# Nanobody mutations at a modelled interface with UreE

The target is the urease accessory protein UreE from Desulfovibrionaceae, possibly a single domain of it. UreE proteins help deliver nickel to urease. The site considered here combines strands, loops and short helical stretches, with both nonpolar and polar side chains.

Target sequence: MLRIREILAAPDGRTDDALTLPHHLRARSRQRVRLDSGREAGLLLPRGTVLRDGDVLLAEDGCRVLVRADIEPLSEACFADGQAMAMACFHLGNRHVPLEIGLGRIRYIHDPVVDDMLRTMGFAVTALMGPFHPEAGAYHMPHIRLNCEPVYVGSRP

Starting nanobody sequence: QVQLVESGGGLVQPGGSLRLSCAASGFTDSVQIYAWFRQAPGKEREGVSWLFVSDDFTTYVDSVKDRFTISRHNANNTVYLQMNMLKPEDTAIYYCAAKLDPSLYVRPSQYDYWGQGTQVTVSS

Predicted structure:
């Protein structure tokens, strides 16, 4: 069985095979998988690794494997108001719901409980089939705002 | 005996409509997902539409969204696929499938029960 222990840090665009998985399976760092060519392989990545669409894996035999996000059932909510969207993301984040955040909209893996919660808050929820690209957790995002200067200084007495 | 029986296929002009039916019988456990798949000549079987029985959630691949509608009639255990604005690229054998597990996998290999298929041909 072919073993895959590494994500290439600087891929050069060359790929020999692909691995198409939905988000749930892309979050399993150790598993047996079947590549798109039909080859069986074992993922033996560090615990906590989440594969993203476009990652390139390096197998022991030198094969380069492109990760593709598979289609899966998603729910989408759209917002015209940035404060409303921020509140929705806050509440869903508190419930550990993985979110794909785009301009004026969010997507998540279909879940009737989450759908009902957003509808109760007054938001329309629609269905789609598509690849899912959720936001990375705080530990995987670059530190970008913790050391920012204040955006606004209150009134000057 | 668990059976899924499709009907309603046929020859239709581009822009036309067809309604496929899938009569389900013999299930002793609750079906969790009904789906329609299709297979064009020389291509792999691909998903078209899904219906989640628990909440009647329906979803579609982009190529058929807004043209196809999956629905279910509980009284006669029948699942339908209403296909509107048909295009030549919709030509395929269409299969009804059912799944007893509520998992989110939508690939053909995840389905326990299949119909025999019904041919849809869209040609001028």

All structures and binding changes are computed, and none is measured experimentally. Numbering runs sequentially along each chain rather than following an antibody scheme. Each design mutates the nanobody and is compared with the reference, the best design up to that point.

## Design 1: p.Phe57Tyr and p.Leu100Val

With p.Phe57Tyr in CDR2 and p.Leu100Val in CDR3, predicted binding is much stronger. The starting nanobody has no reliable placement. Now Tyr57 rests against target Pro73, Leu74, His110 and Ala127 and hydrogen-bonds to the backbone of target Leu74 and Leu128, while Val100 makes no persistent contact. The added hydroxyl may help anchor the binder, but neither mutation is isolated. Both carry forward in the new reference.

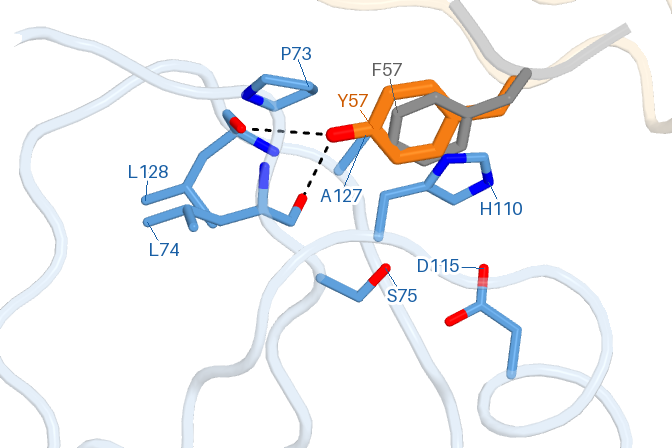
Position 57 in p.Phe57Tyr near target Pro73, Leu74, His110 and Leu128, with the old side chain gray, the new one orange and target residues blue. These views use one predicted model apiece and draw its polar contacts as dashes; the text counts only contacts that most of the models share.

## Design 2: p.Arg107Phe

The CDR3 mutation p.Arg107Phe has a strongly negative predicted effect. Arg107 forms a salt bridge with target Asp70 and a hydrogen bond to the target Thr20 backbone. Phenylalanine can do neither and only grazes target Ile71 in a changed pose. The reference stands.

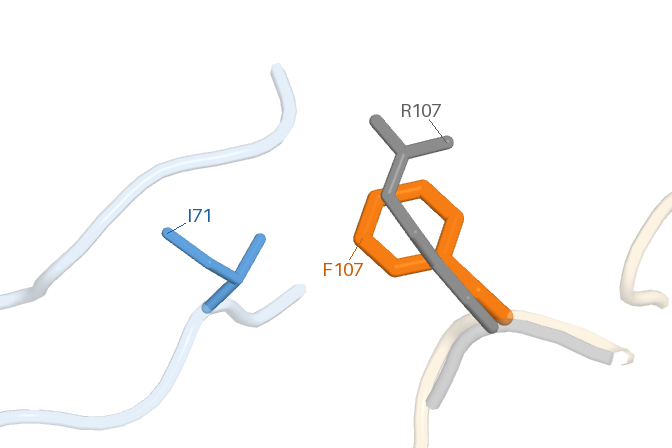
p.Arg107Phe near target Ile71, with the old binder overlaid on the new pose.

## Design 3: p.Arg107His

With p.Arg107His, predicted affinity is essentially unchanged, and the reference stays. His107 merely brushes target Asp70. Binder Trp50 gains packing on target Ile71, while binder Phe52 loses target His110 and binder Tyr57 loses its packing on target Leu74. The salt bridge thus appears dispensable, and histidine's polarity may explain why it fares better than phenylalanine.

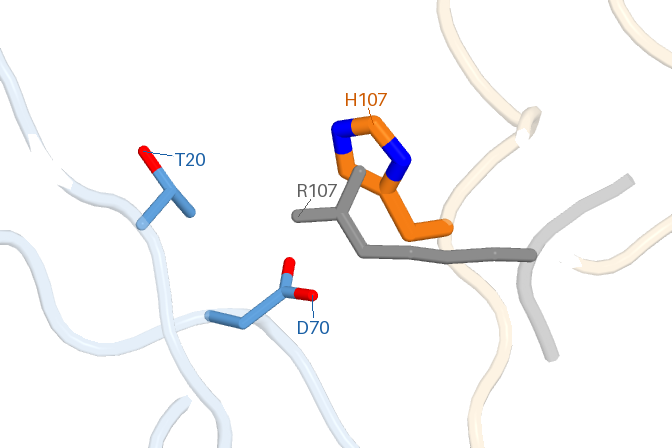
p.Arg107His beside target Thr20 and Asp70.

## Design 4: p.Tyr105Phe

Introducing p.Tyr105Phe in CDR3 weakens predicted binding. Tyr105 lies against target Pro22 and His24 and hydrogen-bonds to the latter, whereas Phe105 keeps no lasting contact. A polar group seems to matter here. The mutation is dropped.

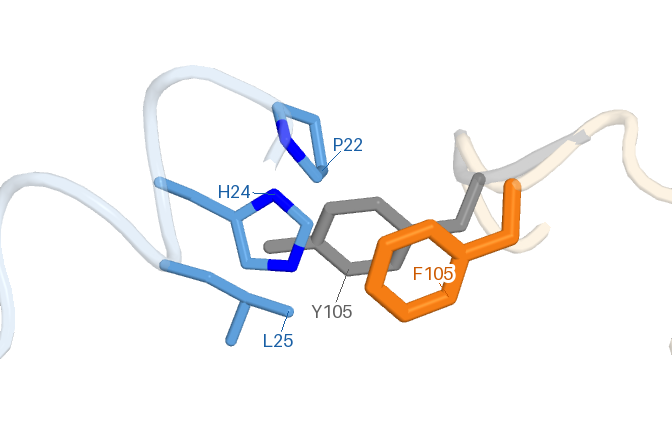
p.Tyr105Phe near target Pro22, His24 and Leu25.

## Design 5: p.Leu104Ser

The CDR3 variant p.Leu104Ser is far less likely to bind, by the model. Leu104 packs against target Ile109, and small, polar serine probably cannot replace that hydrophobic contact. No dependable pose emerges, and the reference is retained.

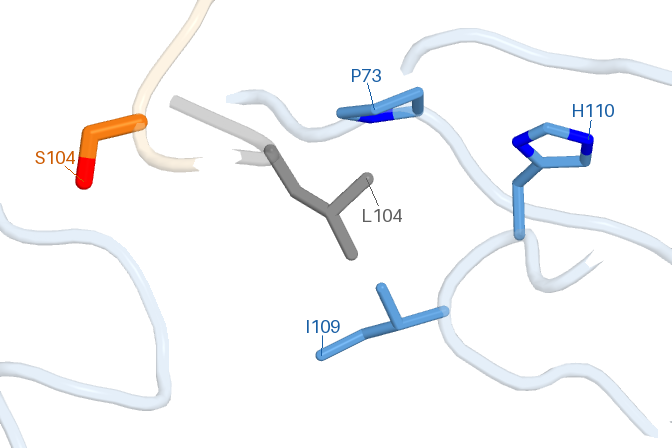
p.Leu104Ser overlaid on the earlier pose, near target Pro73, Ile109 and His110.

## Design 6: p.Tyr105Asp

Predicted affinity rises with p.Tyr105Asp, which becomes the reference. Asp105 still lies against target His24, although tyrosine's hydrogen bond and its contact with target Pro22 are gone. Binder Arg107 also loses its salt bridge to target Asp70. These losses do not explain the gain, though a carboxylate may complement the histidine.

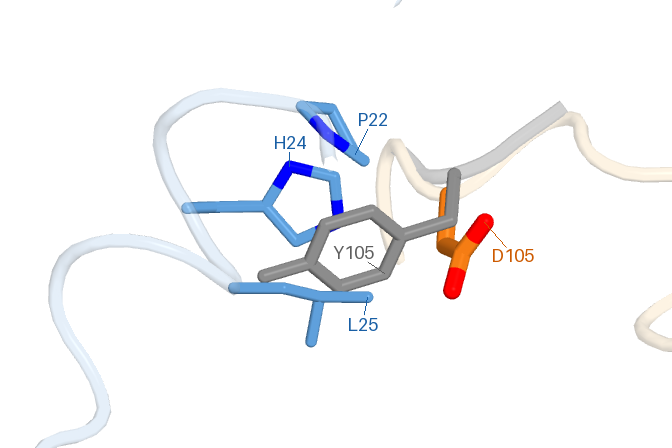
p.Tyr105Asp near target Pro22, His24 and Leu25.

## Design 7: p.Asp55Gly and p.Leu104Ala

Combining p.Asp55Gly in CDR2 with p.Leu104Ala makes predicted binding much weaker. Asp55 hydrogen-bonds to target His110 and contacts target Pro112, despite the like charge of target Asp115 nearby. Leu104 covers target Pro73 and Ile109. With both side chains cut back, the model cannot place the binder reliably. Either mutation could be responsible, and neither is kept.

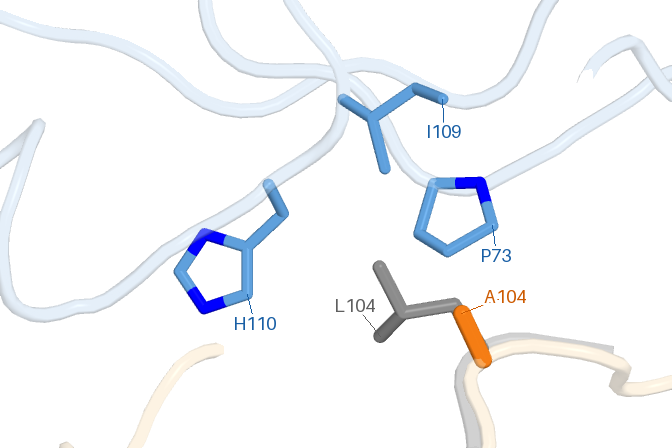
p.Leu104Ala overlaid on the earlier pose, near target Pro73, Ile109 and His110.

## Design 8: p.Leu104Asp and p.Asp105Ile

Together, p.Leu104Asp and p.Asp105Ile have a negative predicted effect. Asp104 leaves the leucine's site and skims target Pro22 and His24, while Ile105 moves from target His24 to Pro73 and Met129. Binder Val106 gives up those same residues for target Ile71. The loop seems to rearrange to keep a nonpolar residue on the hydrophobic patch, without fully compensating. The reference holds.

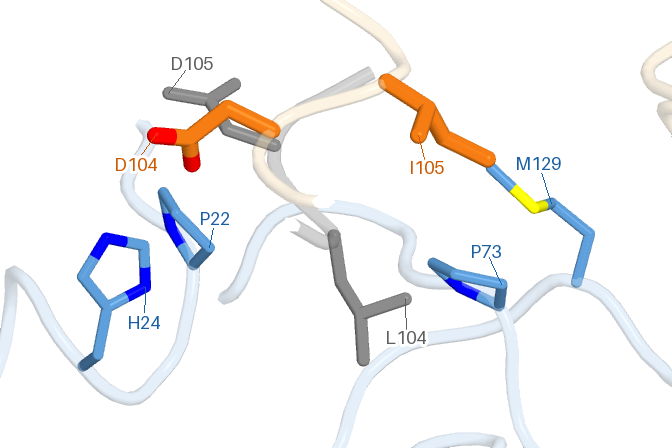
p.Leu104Asp and p.Asp105Ile near target Pro22, His24, Pro73 and Met129, with the old binder overlaid on the new pose.

## Design 9: p.Phe52Ile

With p.Phe52Ile in CDR2, the nanobody is more likely to bind, by the model. Phe52 packs against target Pro73 and His110, whereas Ile52 scarcely reaches His110. Binder Leu104 shifts from target Ile109 to His110, so the smaller side chain may leave CDR3 room to settle. This design becomes the reference.

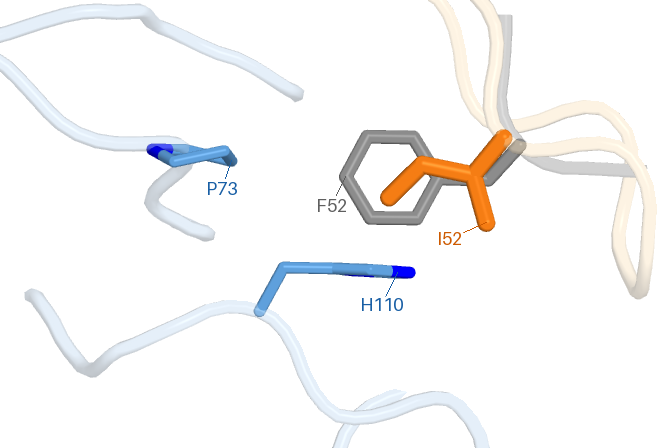
p.Phe52Ile beside target Pro73 and His110.

## Design 10: p.Val31Ile

Predicted affinity falls sharply with p.Val31Ile in CDR1. Val31 has no consistent target contact, yet the variant lacks a trustworthy pose. The contacts offer no explanation, and valine stays.

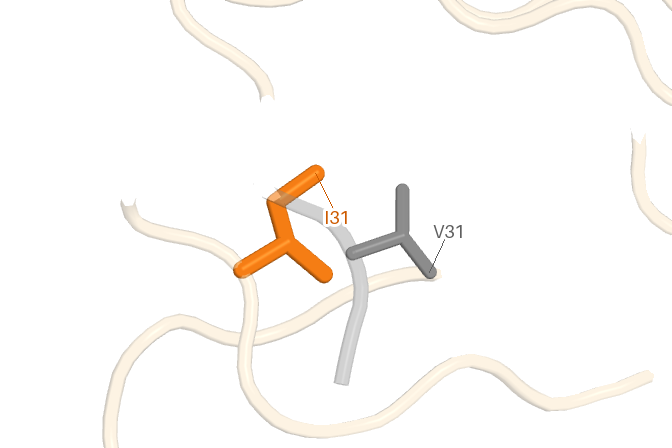
p.Val31Ile, with no target residue close enough to draw.

## Design 11: p.Thr59Leu

For p.Thr59Leu in CDR2, the predicted effect is strongly negative. Thr59 hydrogen-bonds to the backbone of target Leu128 and Met129 and packs against the methionine. Leucine is bulkier and has no hydroxyl, which may be why the pose becomes uncertain. The mutation is discarded.

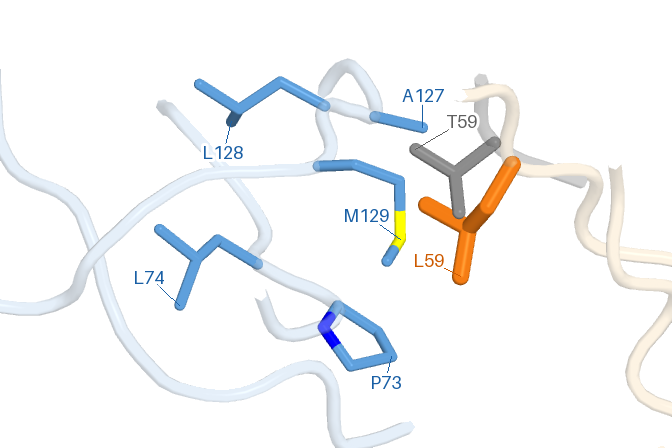
p.Thr59Leu near target Ala127, Leu128 and Met129.

## Design 12: p.Asp55Lys

The charge reversal p.Asp55Lys greatly weakens predicted binding. Asp55 hydrogen-bonds to target His110 and sits against target Pro112, while the lysine variant has no clear placement. A short hydrogen-bond acceptor probably suits this spot better than a long cation, even with acidic target residues nearby. Aspartate stays.

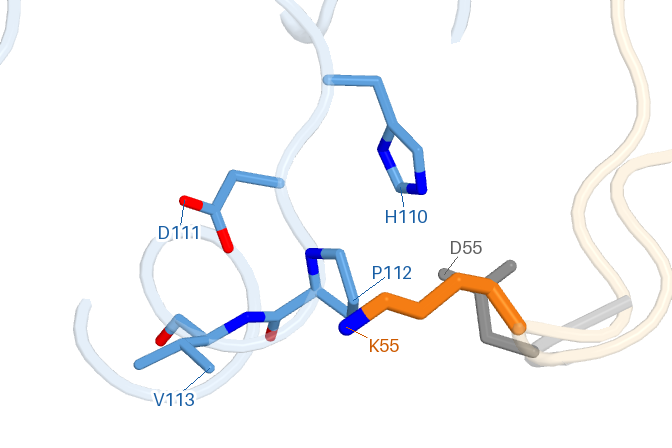
p.Asp55Lys overlaid on the earlier pose, near target His110, Asp111 and Pro112.

## Design 13: p.Tyr111Phe

In CDR3, p.Tyr111Phe leaves predicted binding about the same. Neither ring steadily touches the target, consistent with a dispensable hydroxyl, although binder Arg107 gains packing on target Pro22. The reference is unchanged.

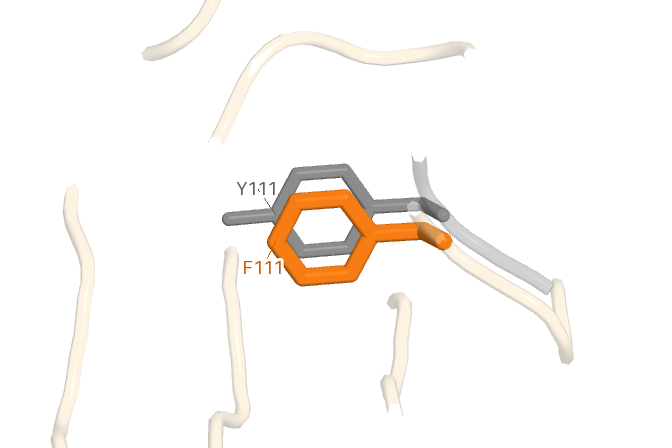
p.Tyr111Phe, with no target residue close enough to draw.

## Design 14: p.Tyr57Leu

With p.Tyr57Leu, predicted affinity falls. Leu57 retains packing on target His110 and Ala127 but loses target Pro73 and the backbone hydrogen bonds to target Leu74 and Leu128. Binder Ile52 picks up Pro73, while binder Thr59 loses its bond to the target Met129 backbone. Packing alone appears unable to replace the polar anchoring, so tyrosine is kept.

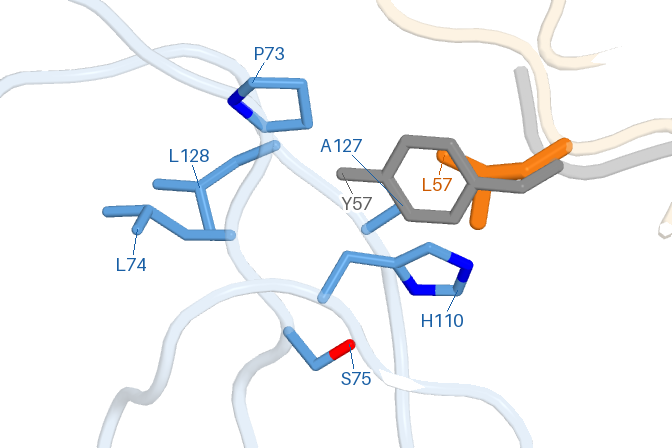
p.Tyr57Leu near target Pro73, Leu74, His110, Ala127 and Leu128.

## Design 15: p.Ile52Arg

The p.Ile52Arg variant is much less likely to bind, by the model. Ile52 only lightly contacts target His110, but arginine leaves the pose unresolved. A long, charged side chain may disturb the neighbouring packing. The reference remains.

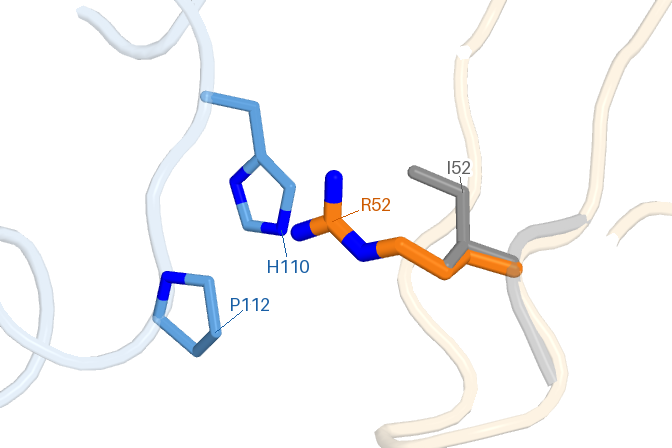
p.Ile52Arg overlaid on the earlier pose, near target His110 and Pro112.

## Design 16: p.Leu104Val

With p.Leu104Val, predicted binding is far weaker. Leu104 lies against target Pro73 and His110, whereas the valine variant has no convincing pose. Valine is nonpolar but shorter and branched nearer the backbone, suggesting that reach and shape matter too. Leucine is retained.

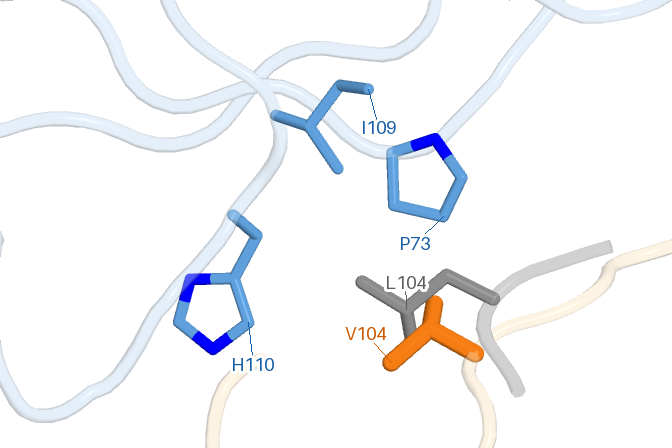
p.Leu104Val near target Pro73, Ile109 and His110.

## The resulting complex

Design 9 is the best overall, carrying p.Phe52Ile, p.Phe57Tyr, p.Leu100Val and p.Tyr105Asp. Its interface is modelled with confidence, and its predicted binding is much stronger than that of the starting nanobody.

Final sequence: QVQLVESGGGLVQPGGSLRLSCAASGFTDSVQIYAWFRQAPGKEREGVSWLIVSDDYTTYVDSVKDRFTISRHNANNTVYLQMNMLKPEDTAIYYCAAKVDPSLDVRPSQYDYWGQGTQVTVSS

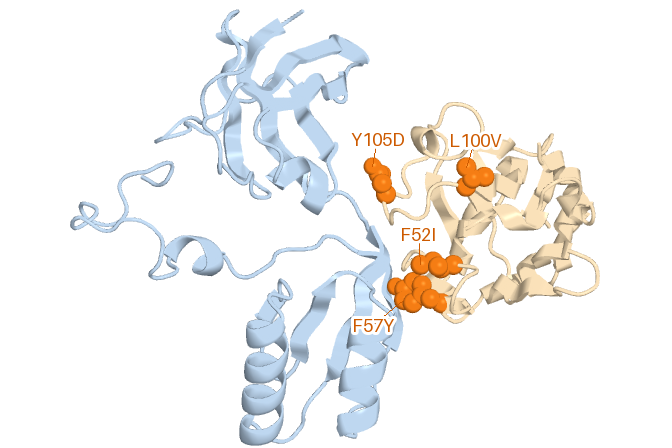
The whole final complex, with the target pale blue, the binder pale orange and side chains that differ from the start as orange spheres.

## What the target wants from a binder

In CDR2, the predictions favor side chains that combine packing with hydrogen bonding: Tyr57 at the backbone of target Leu74 and Leu128, Thr59 at that of target Leu128 and Met129, and Asp55 at target His110. Beside them, position 52 does best with a moderately sized nonpolar residue such as isoleucine.

In CDR3, they favor leucine at 104 against target Pro73 and His110, and a polar residue, preferably aspartate, at 105 against target His24. Binder Trp50 covers target Ile71 and Met129, and binder Val106 covers target Pro73 and Met129, though neither position is varied here.

The predictions disfavor leucine at 57 or 59, lysine at 55, arginine at 52, smaller side chains at 104, and phenylalanine at 105 or 107. They also favor keeping Val31, even though it makes no steady contact with the target.